Interviewer: An exposed phenylalanine on a helix marks this site on Elongator complex protein 6 from Dermatophagoides, the target of a 64-residue minibinder.

The target sequence is: MLLKFQSLFELDKCRLIINTNRSPLISPFAFDLLLQQSVKNGQSILIVLLAQNLQHYSAVSMKCGINLKNYIDNGLVKVIDTFDYDTEIDSDQFVQNIESKLSVMPEKSIILIDDIQVFNSLGISARKTFLIIKKIQTILYKKQGKIFIGISMIQDDQSKWNLLINNLIFECDCWLDCDCPKTGYSQNINGILRCFNRSNQSNMELNYKISNRNIIFTKL

The starting binder is: MKKVSEMTPEEKRELERKLRKRIKSLIYELMENDEGDEEKAELQKLLNEYAKLYGFDDFKFFDF

This is the structural model for those sequences.
Amino acid sequence: MLLKFQSLFELDKCRLIINTNRSPLISPFAFDLLLQQSVKNGQSILIVLLAQNLQHYSAVSMKCGINLKNYIDNGLVKVIDTFDYDTEIDSDQFVQNIESKLSVMPEKSIILIDDIQVFNSLGISARKTFLIIKKIQTILYKKQGKIFIGISMIQDDQSKWNLLINNLIFECDCWLDCDCPKTGYSQNINGILRCFNRSNQSNMELNYKISNRNIIFTKL
Amino acid sequence: MKKVSEMTPEEKRELERKLRKRIKSLIYELMENDEGDEEKAELQKLLNEYAKLYGFDDFKFFDF
């Protein structure tokens, strides 16, 4: 039940998964669930940490019985943690870092990016972000890999930023759109998840509740 | 205007192919240029049409 996230939304066959979070108050649980399930499945993973540092994700994983540092030490999980940089993010160096880590990873490797909105907040253009993502897609397409991109939405997005987001949604196999509850706060509901899956031309709208060790989905 | 529900699978496939080709061209053009109000409007229209093929009629792509 707890580990059915990928099965429930048919994610195991998806190569590009986009998760949009419509409010800064929303906990981006999809990244955590995919990380945890991929580690348990023994899949080779690159995590790109733009919004939260490695200590955060290590603590979250430990609550689910996963010692993330052991998997980093044995090479199953590779990390790009932008919070360790002494200077502002250099987009060319960032791309080179991703390329070097992906080049040595096996077939069907997975990249998880927690929140590309951070690039916008740091003044990196939507065009540069678009090109970075295209390069990642090119590398992982050749490896039959999987890409997850988290995106926090803000109310004052620029037109090229929304163009980038619409392009990702246009290209994706699955769009996971998280929103605040329709009726406001409830002890039983943390938010609404909309799932749009290209392969089966379906959509689902679910309430979700995050507890200490699991997430519960219920029909609206 | 023919509704998606009235299309054969072959008609949907051909429409999807045409939409994907034009959408991709517009996205690359708009990413390379500073502004294109007519191209933006066309792209938003085409993205909405594309969404209808996948049953997303009530949920549109992000607007500006």

Designer: Every complex here is a model, so structures and binding outcomes alike are predicted, not measured. Each variant is compared with its parent, the best design so far.

Interviewer: Does F64H, at the binder's C-terminus, enhance binding?

Designer: No, it reduces predicted binding. Phe64 rests against target Asn162 and Leu163, while histidine keeps only Asn162. A more polar ring may suit the leucine less well.

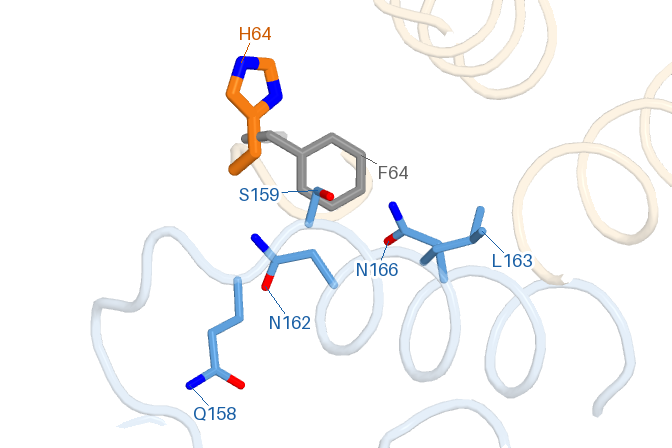
F64H near target Asn162 and Leu163, with the old side chain gray, the new one orange and target residues blue. Throughout, dashed lines are the polar contacts of just the one model drawn; the text goes by what most predictions agree on, which may be fewer bonds.

Interviewer: Where does Y54F, in the binder's second helix, land relative to the parent?

Designer: Above it in the predictions, so it becomes the parent. Tyr54 lies against target Arg198 and Gln201, whereas phenylalanine, lacking the hydroxyl, finds no lasting partner in this model. The contacts don't explain the gain.

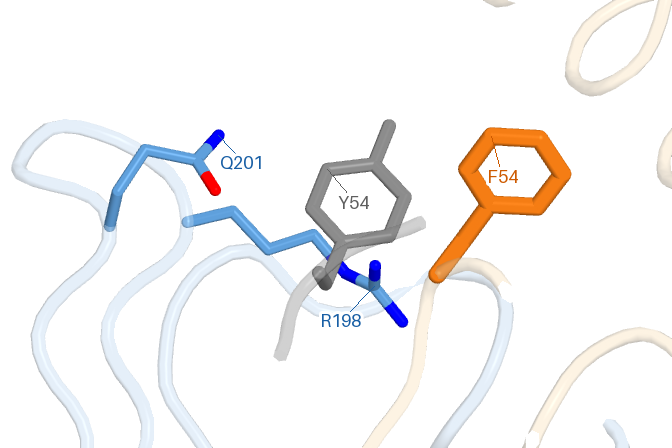
Y54F beside target Arg198 and Gln201.

Interviewer: Does M31E, in the first helix, improve affinity?

Designer: No, predicted affinity drops sharply. Met31 covers a hydrophobic patch of target Phe130, Leu163 and Leu164. Glutamate leaves it for a salt bridge with target Arg127, and binder Ile27 and Tyr28 lose contacts there too. An ion pair apparently cannot replace that packing.

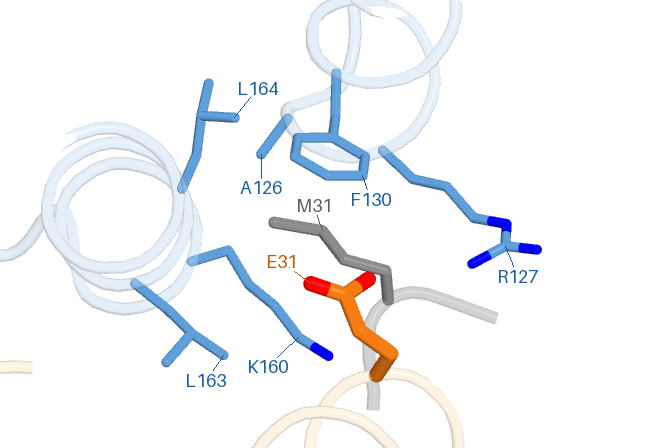
M31E among target Arg127, Phe130, Leu163 and Leu164.

Interviewer: Does F64L enhance binding?

Designer: No, modelled binding weakens. In this parent Phe64 only grazes the target, while leucine settles against target Asn162 and Leu163, so the contacts leave the loss unexplained.

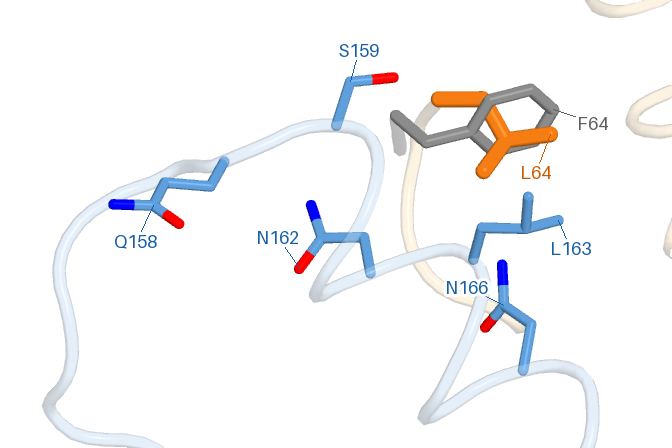
F64L near target Asn162, Leu163 and Asn166.

Interviewer: Where do F59Y, F62S and F64Y, together in the binder's tail, land?

Designer: Below the parent, as predicted by the models. Tyr59 still meets target Trp175, and Tyr64 remains peripheral. Ser62 keeps the backbone hydrogen bond to target Asn166 but gives up the ring's packing on Met153, Ile165 and Ile169, among others. Uncovering that hydrophobic pocket is a plausible cause, though no replacement is isolated.

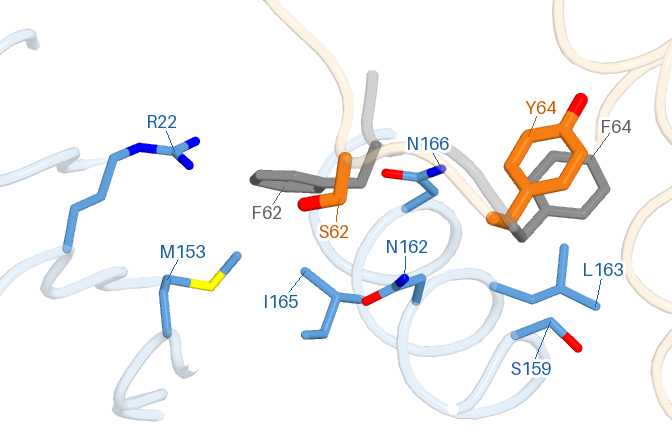
F62S and F64Y near target Met153, Asn162, Ile165 and Asn166.

Interviewer: Does F62P improve affinity?

Designer: Yes, predicted affinity improves, and this is the new parent. Proline loses target Arg22 but retains the pocket contacts and the backbone bond to target Asn166. Its nonpolar ring restricts the backbone, which may lower the cost of ordering the tail.

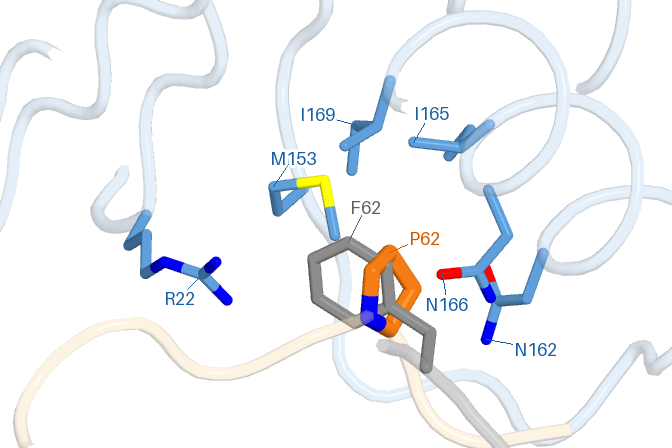
F62P beside target Met153, Ile165, Asn166 and Ile169.

Interviewer: Does combining L30I, Y50Q, F54M and F56L, across both helices and the tail, enhance binding?

Designer: No, it greatly reduces predicted binding. Gln50 loses the tyrosine's hydrogen bond to target Arg198, Ile30 loses a backbone bond to target Lys160, and Leu56 no longer reaches target Trp175. Met54 gains packing on target Phe170 and Phe196, but binder Ile23 and Lys24 leave Phe170. The losses may add up.

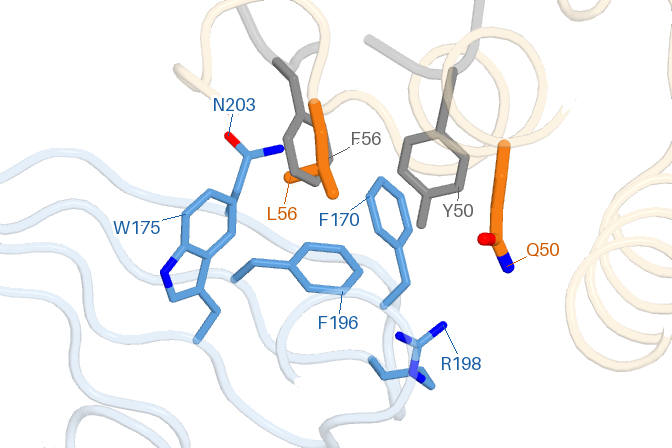
F56L and Y50Q among target Phe170, Trp175, Phe196 and Arg198.

Interviewer: Where does L43M in the second helix, with G55A and D58E in the tail, land?

Designer: On par in the predictions, so the parent stays. Met43 adds packing on target Leu163 and Asn166. Ala55 loses a backbone bond to target Asn203, and Glu58 loses target Lys182 and Arg194 while staying near the like-charged Glu205. Gains and losses may cancel.

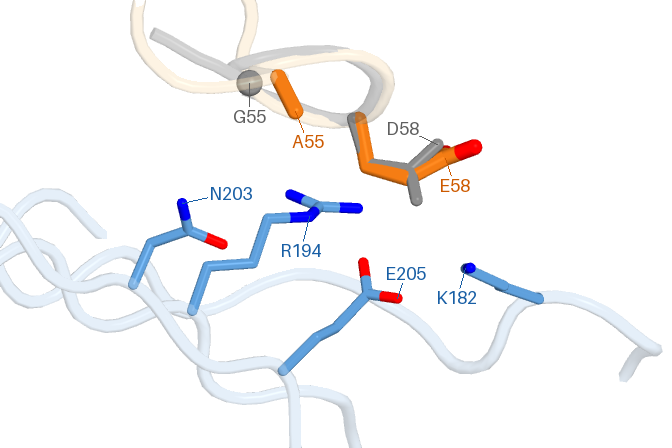
D58E and G55A near target Lys182, Arg194, Asn203 and Glu205.

Interviewer: Does D58G alone improve affinity?

Designer: No, computed affinity falls steeply. In this parent, Asp58 makes a salt bridge with target Lys182 and a backbone bond to target Arg194, which glycine merely brushes. Losing both anchors probably loosens the tail.

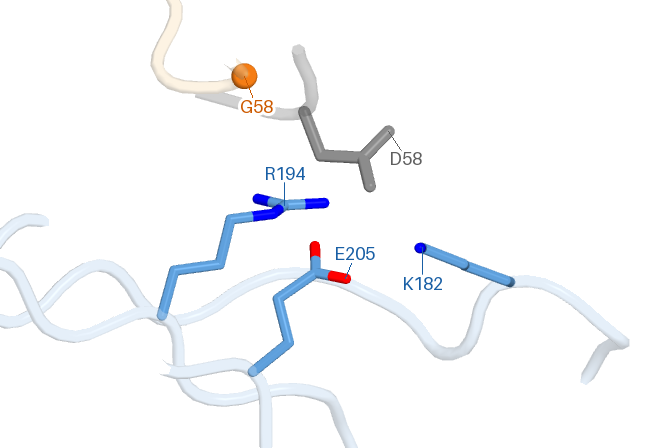
D58G near target Lys182, Arg194 and Glu205.

Interviewer: Do the helix replacements E16D, M31L and D37K enhance binding?

Designer: Yes, predicted binding strengthens, and all three carry forward. Asp16 keeps the salt bridge with target Arg198, and position 37 still has no stable contact. Leu31 stays on target Phe130, shifting from Leu163 and Leu164 toward Ala126. Binder Arg20 also gains a hydrogen bond to the backbone of target Phe170. No single replacement can take the credit.

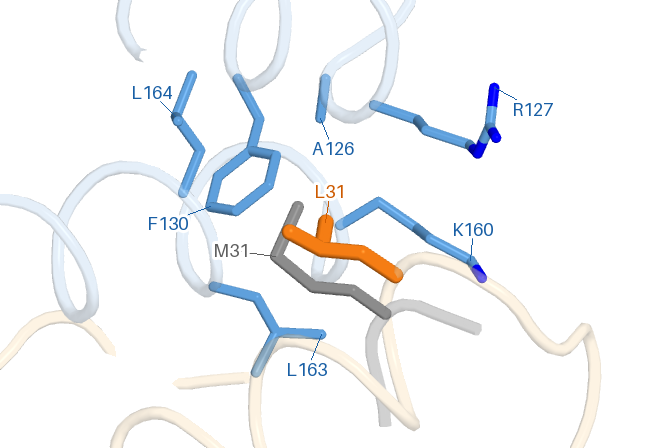
M31L among target Ala126, Phe130, Leu163 and Leu164.

Interviewer: Where does the variant with R20Q, K24F, L31W and F59D land?

Designer: Far below the parent, by prediction. In the first helix, Gln20 loses the bond to target Phe170 and Phe24 loses the salt bridge with target Glu171, although Trp31 reaches more of the target than leucine. Asp59 abandons the surface around target Trp175 and Phe196, where a charge seems a poor substitute for a ring. Any of these could contribute.

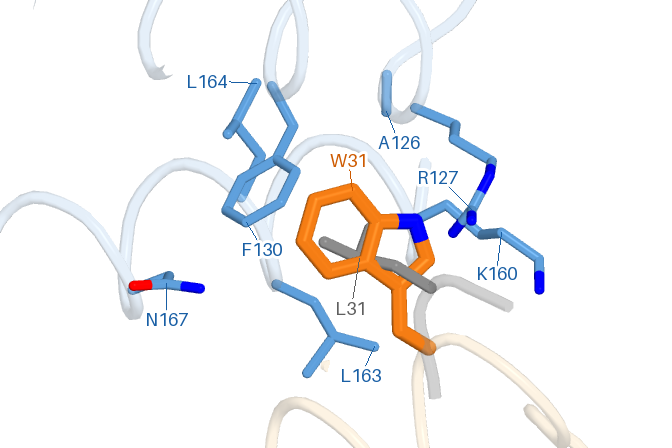
L31W among target Arg127, Phe130, Lys160 and Leu164.

Interviewer: Do E32K, F61H and P62F improve affinity?

Designer: No, predicted affinity drops greatly, and the modelled placement is too uncertain to read new contacts. In the parent, Glu32 pairs with target Arg127, and Phe61 lies on target Ile169, Phe170 and Trp175. Charge reversal and a more polar ring could disturb both, while Phe62 undoes an earlier gain.

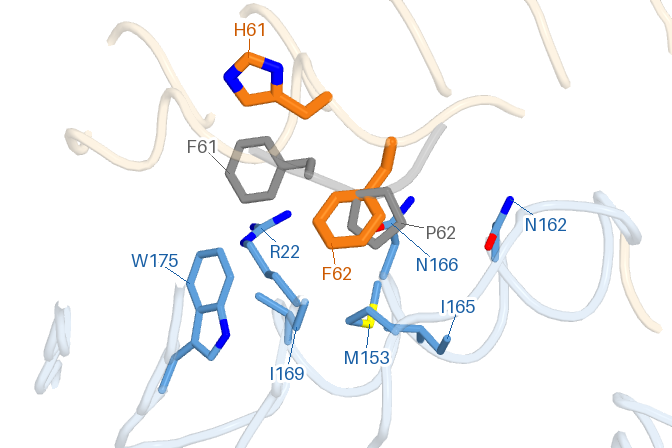
P62F and F61H with target Met153, Ile165, Ile169 and Trp175.

Interviewer: Does Y28R, in the first helix, enhance binding?

Designer: No, predicted binding is essentially unaltered, and the parent stays. Tyr28 leans on target Phe130, which arginine only skims. That contact may be dispensable, or offset by a new salt bridge between binder Lys60 and target Asp179.

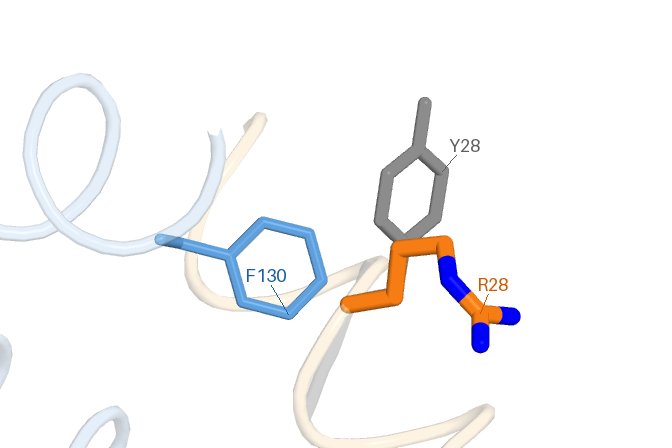
Y28R beside target Phe130.

Interviewer: Where do Y50F, F54P and F56L land?

Designer: Far below the parent in the models. Phe50 keeps target Phe170 but lacks the hydroxyl that bonds to Arg198. Leu56 loses target Trp175, and Pro54 hardly reaches target Gln201. Proline may also distort the second helix, but these effects aren't separated.

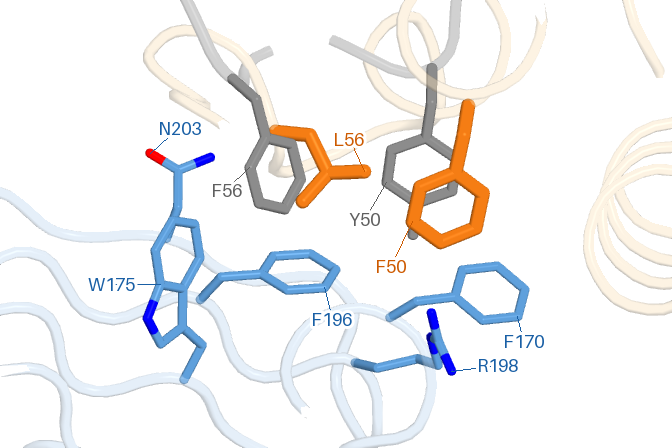
Y50F and F56L among target Phe170, Trp175, Phe196 and Arg198.

Interviewer: Does K24L improve affinity?

Designer: No, predicted affinity is steady, so lysine stays. Leucine still lies against target Phe170 and Glu171 and adds Asn167, perhaps balancing the lost salt bridge with Glu171.

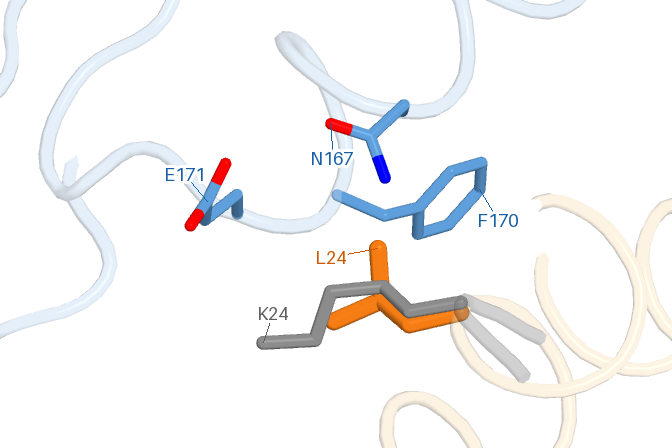
K24L beside target Asn167, Phe170 and Glu171.

Interviewer: Do S25K and L47R in the helices, with F56L and D58G, enhance binding?

Designer: Yes, they enhance predicted binding, giving a new parent. Arg47 preserves the packing on target Phe170 and adds a hydrogen bond to Asn166. Position 25 remains without a partner, and Leu56 keeps target Phe196 but not Trp175. Binder Lys60 gains a salt bridge with target Asp179.

D58G may be tolerated here because this parent's Asp58 already lacks the bridge to target Lys182, and glycine now keeps the backbone bond to target Arg194 while removing a charge near Glu205. The gain belongs to the whole set.

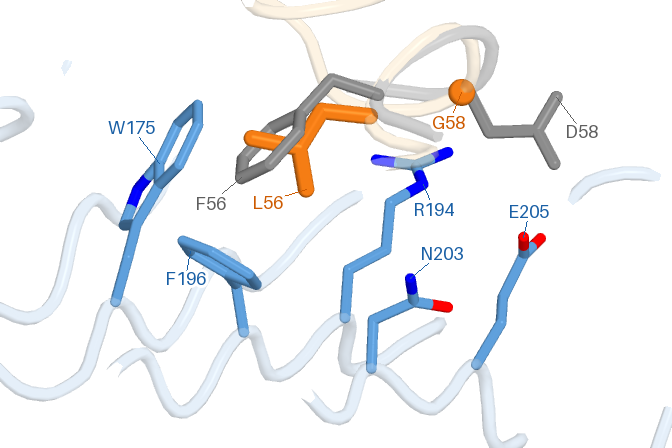
F56L and D58G near target Trp175, Arg194, Phe196 and Glu205.

Interviewer: Where does I23F, in the first helix, land?

Designer: Below the parent, by prediction. Phenylalanine keeps target Phe170 and adds Asn166, but binder Lys24 loses its packing on Phe170, as does Asp16 on target Arg198. The larger ring may crowd its neighbours.

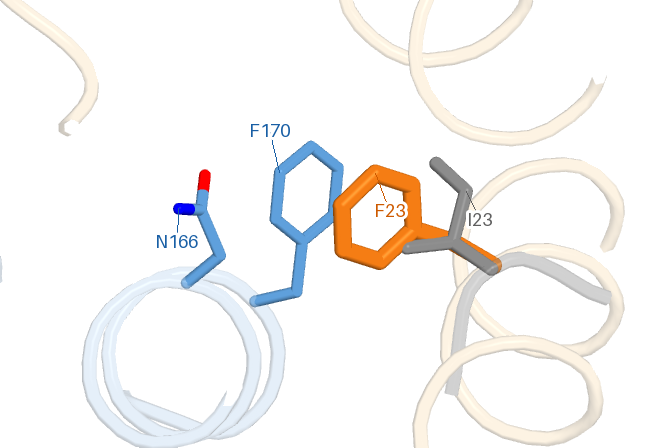
I23F beside target Asn166 and Phe170.

Interviewer: Does K24L improve affinity in this parent?

Designer: No, computed affinity is again steady, and the parent is retained. Leucine once more trades the salt bridge with target Glu171 for packing on Asn167, apparently an even exchange.

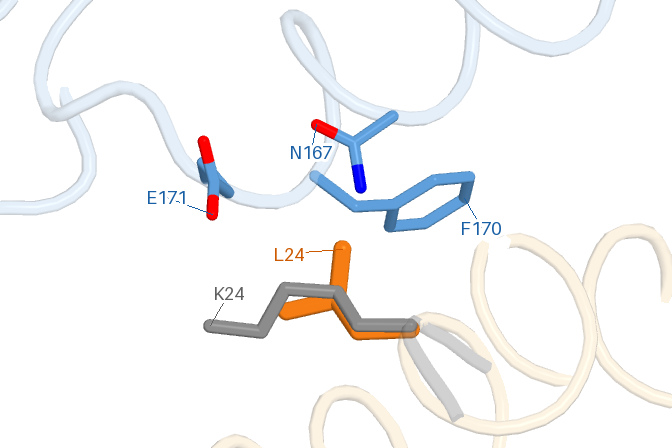
K24L with target Asn167, Phe170 and Glu171.

Interviewer: Which design is best overall?

Designer: The one carrying E16D, S25K, M31L, D37K, L47R, Y54F, F56L, D58G and F62P. It is predicted to bind far better than the start, with a confidently modelled interface.

Its sequence is: MKKVSEMTPEEKRELDRKLRKRIKKLIYELLENDEGKEEKAELQKLRNEYAKLFGLDGFKFPDF

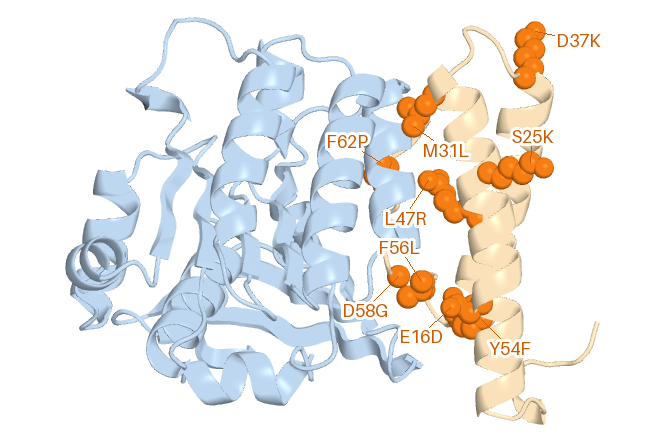
The final complex, with the target pale blue, the binder pale orange and side chains that differ from the start as orange spheres.

Interviewer: So what does this target want from a binder?

Designer: The predictions favor enclosing target Phe170 with binder Ile23, Tyr50 and Phe61 and the long side chains of Arg20 and Arg47. Polar links surround that core: Asp16 and Tyr50 to target Arg198, and Arg47 to target Asn166. Binder position 31 suits a medium-sized hydrophobic residue facing target Phe130. In the tail, the models favor an aromatic ring at 59 against target Trp175, proline at 62 in the pocket, and phenylalanine at 64, with backbone bonds to target Asn166 and Arg194 preserved.

Binder positions 24 and 28 look more tolerant. The predictions argue against glutamate at 31, a bulky ring at 23, and glycine at 58 where it costs the tail its anchors. Less certainly, since these come in combinations, they also disfavor losing Tyr50's hydroxyl, putting proline in the second helix, and placing charged or small polar residues at 59, 61 or 62.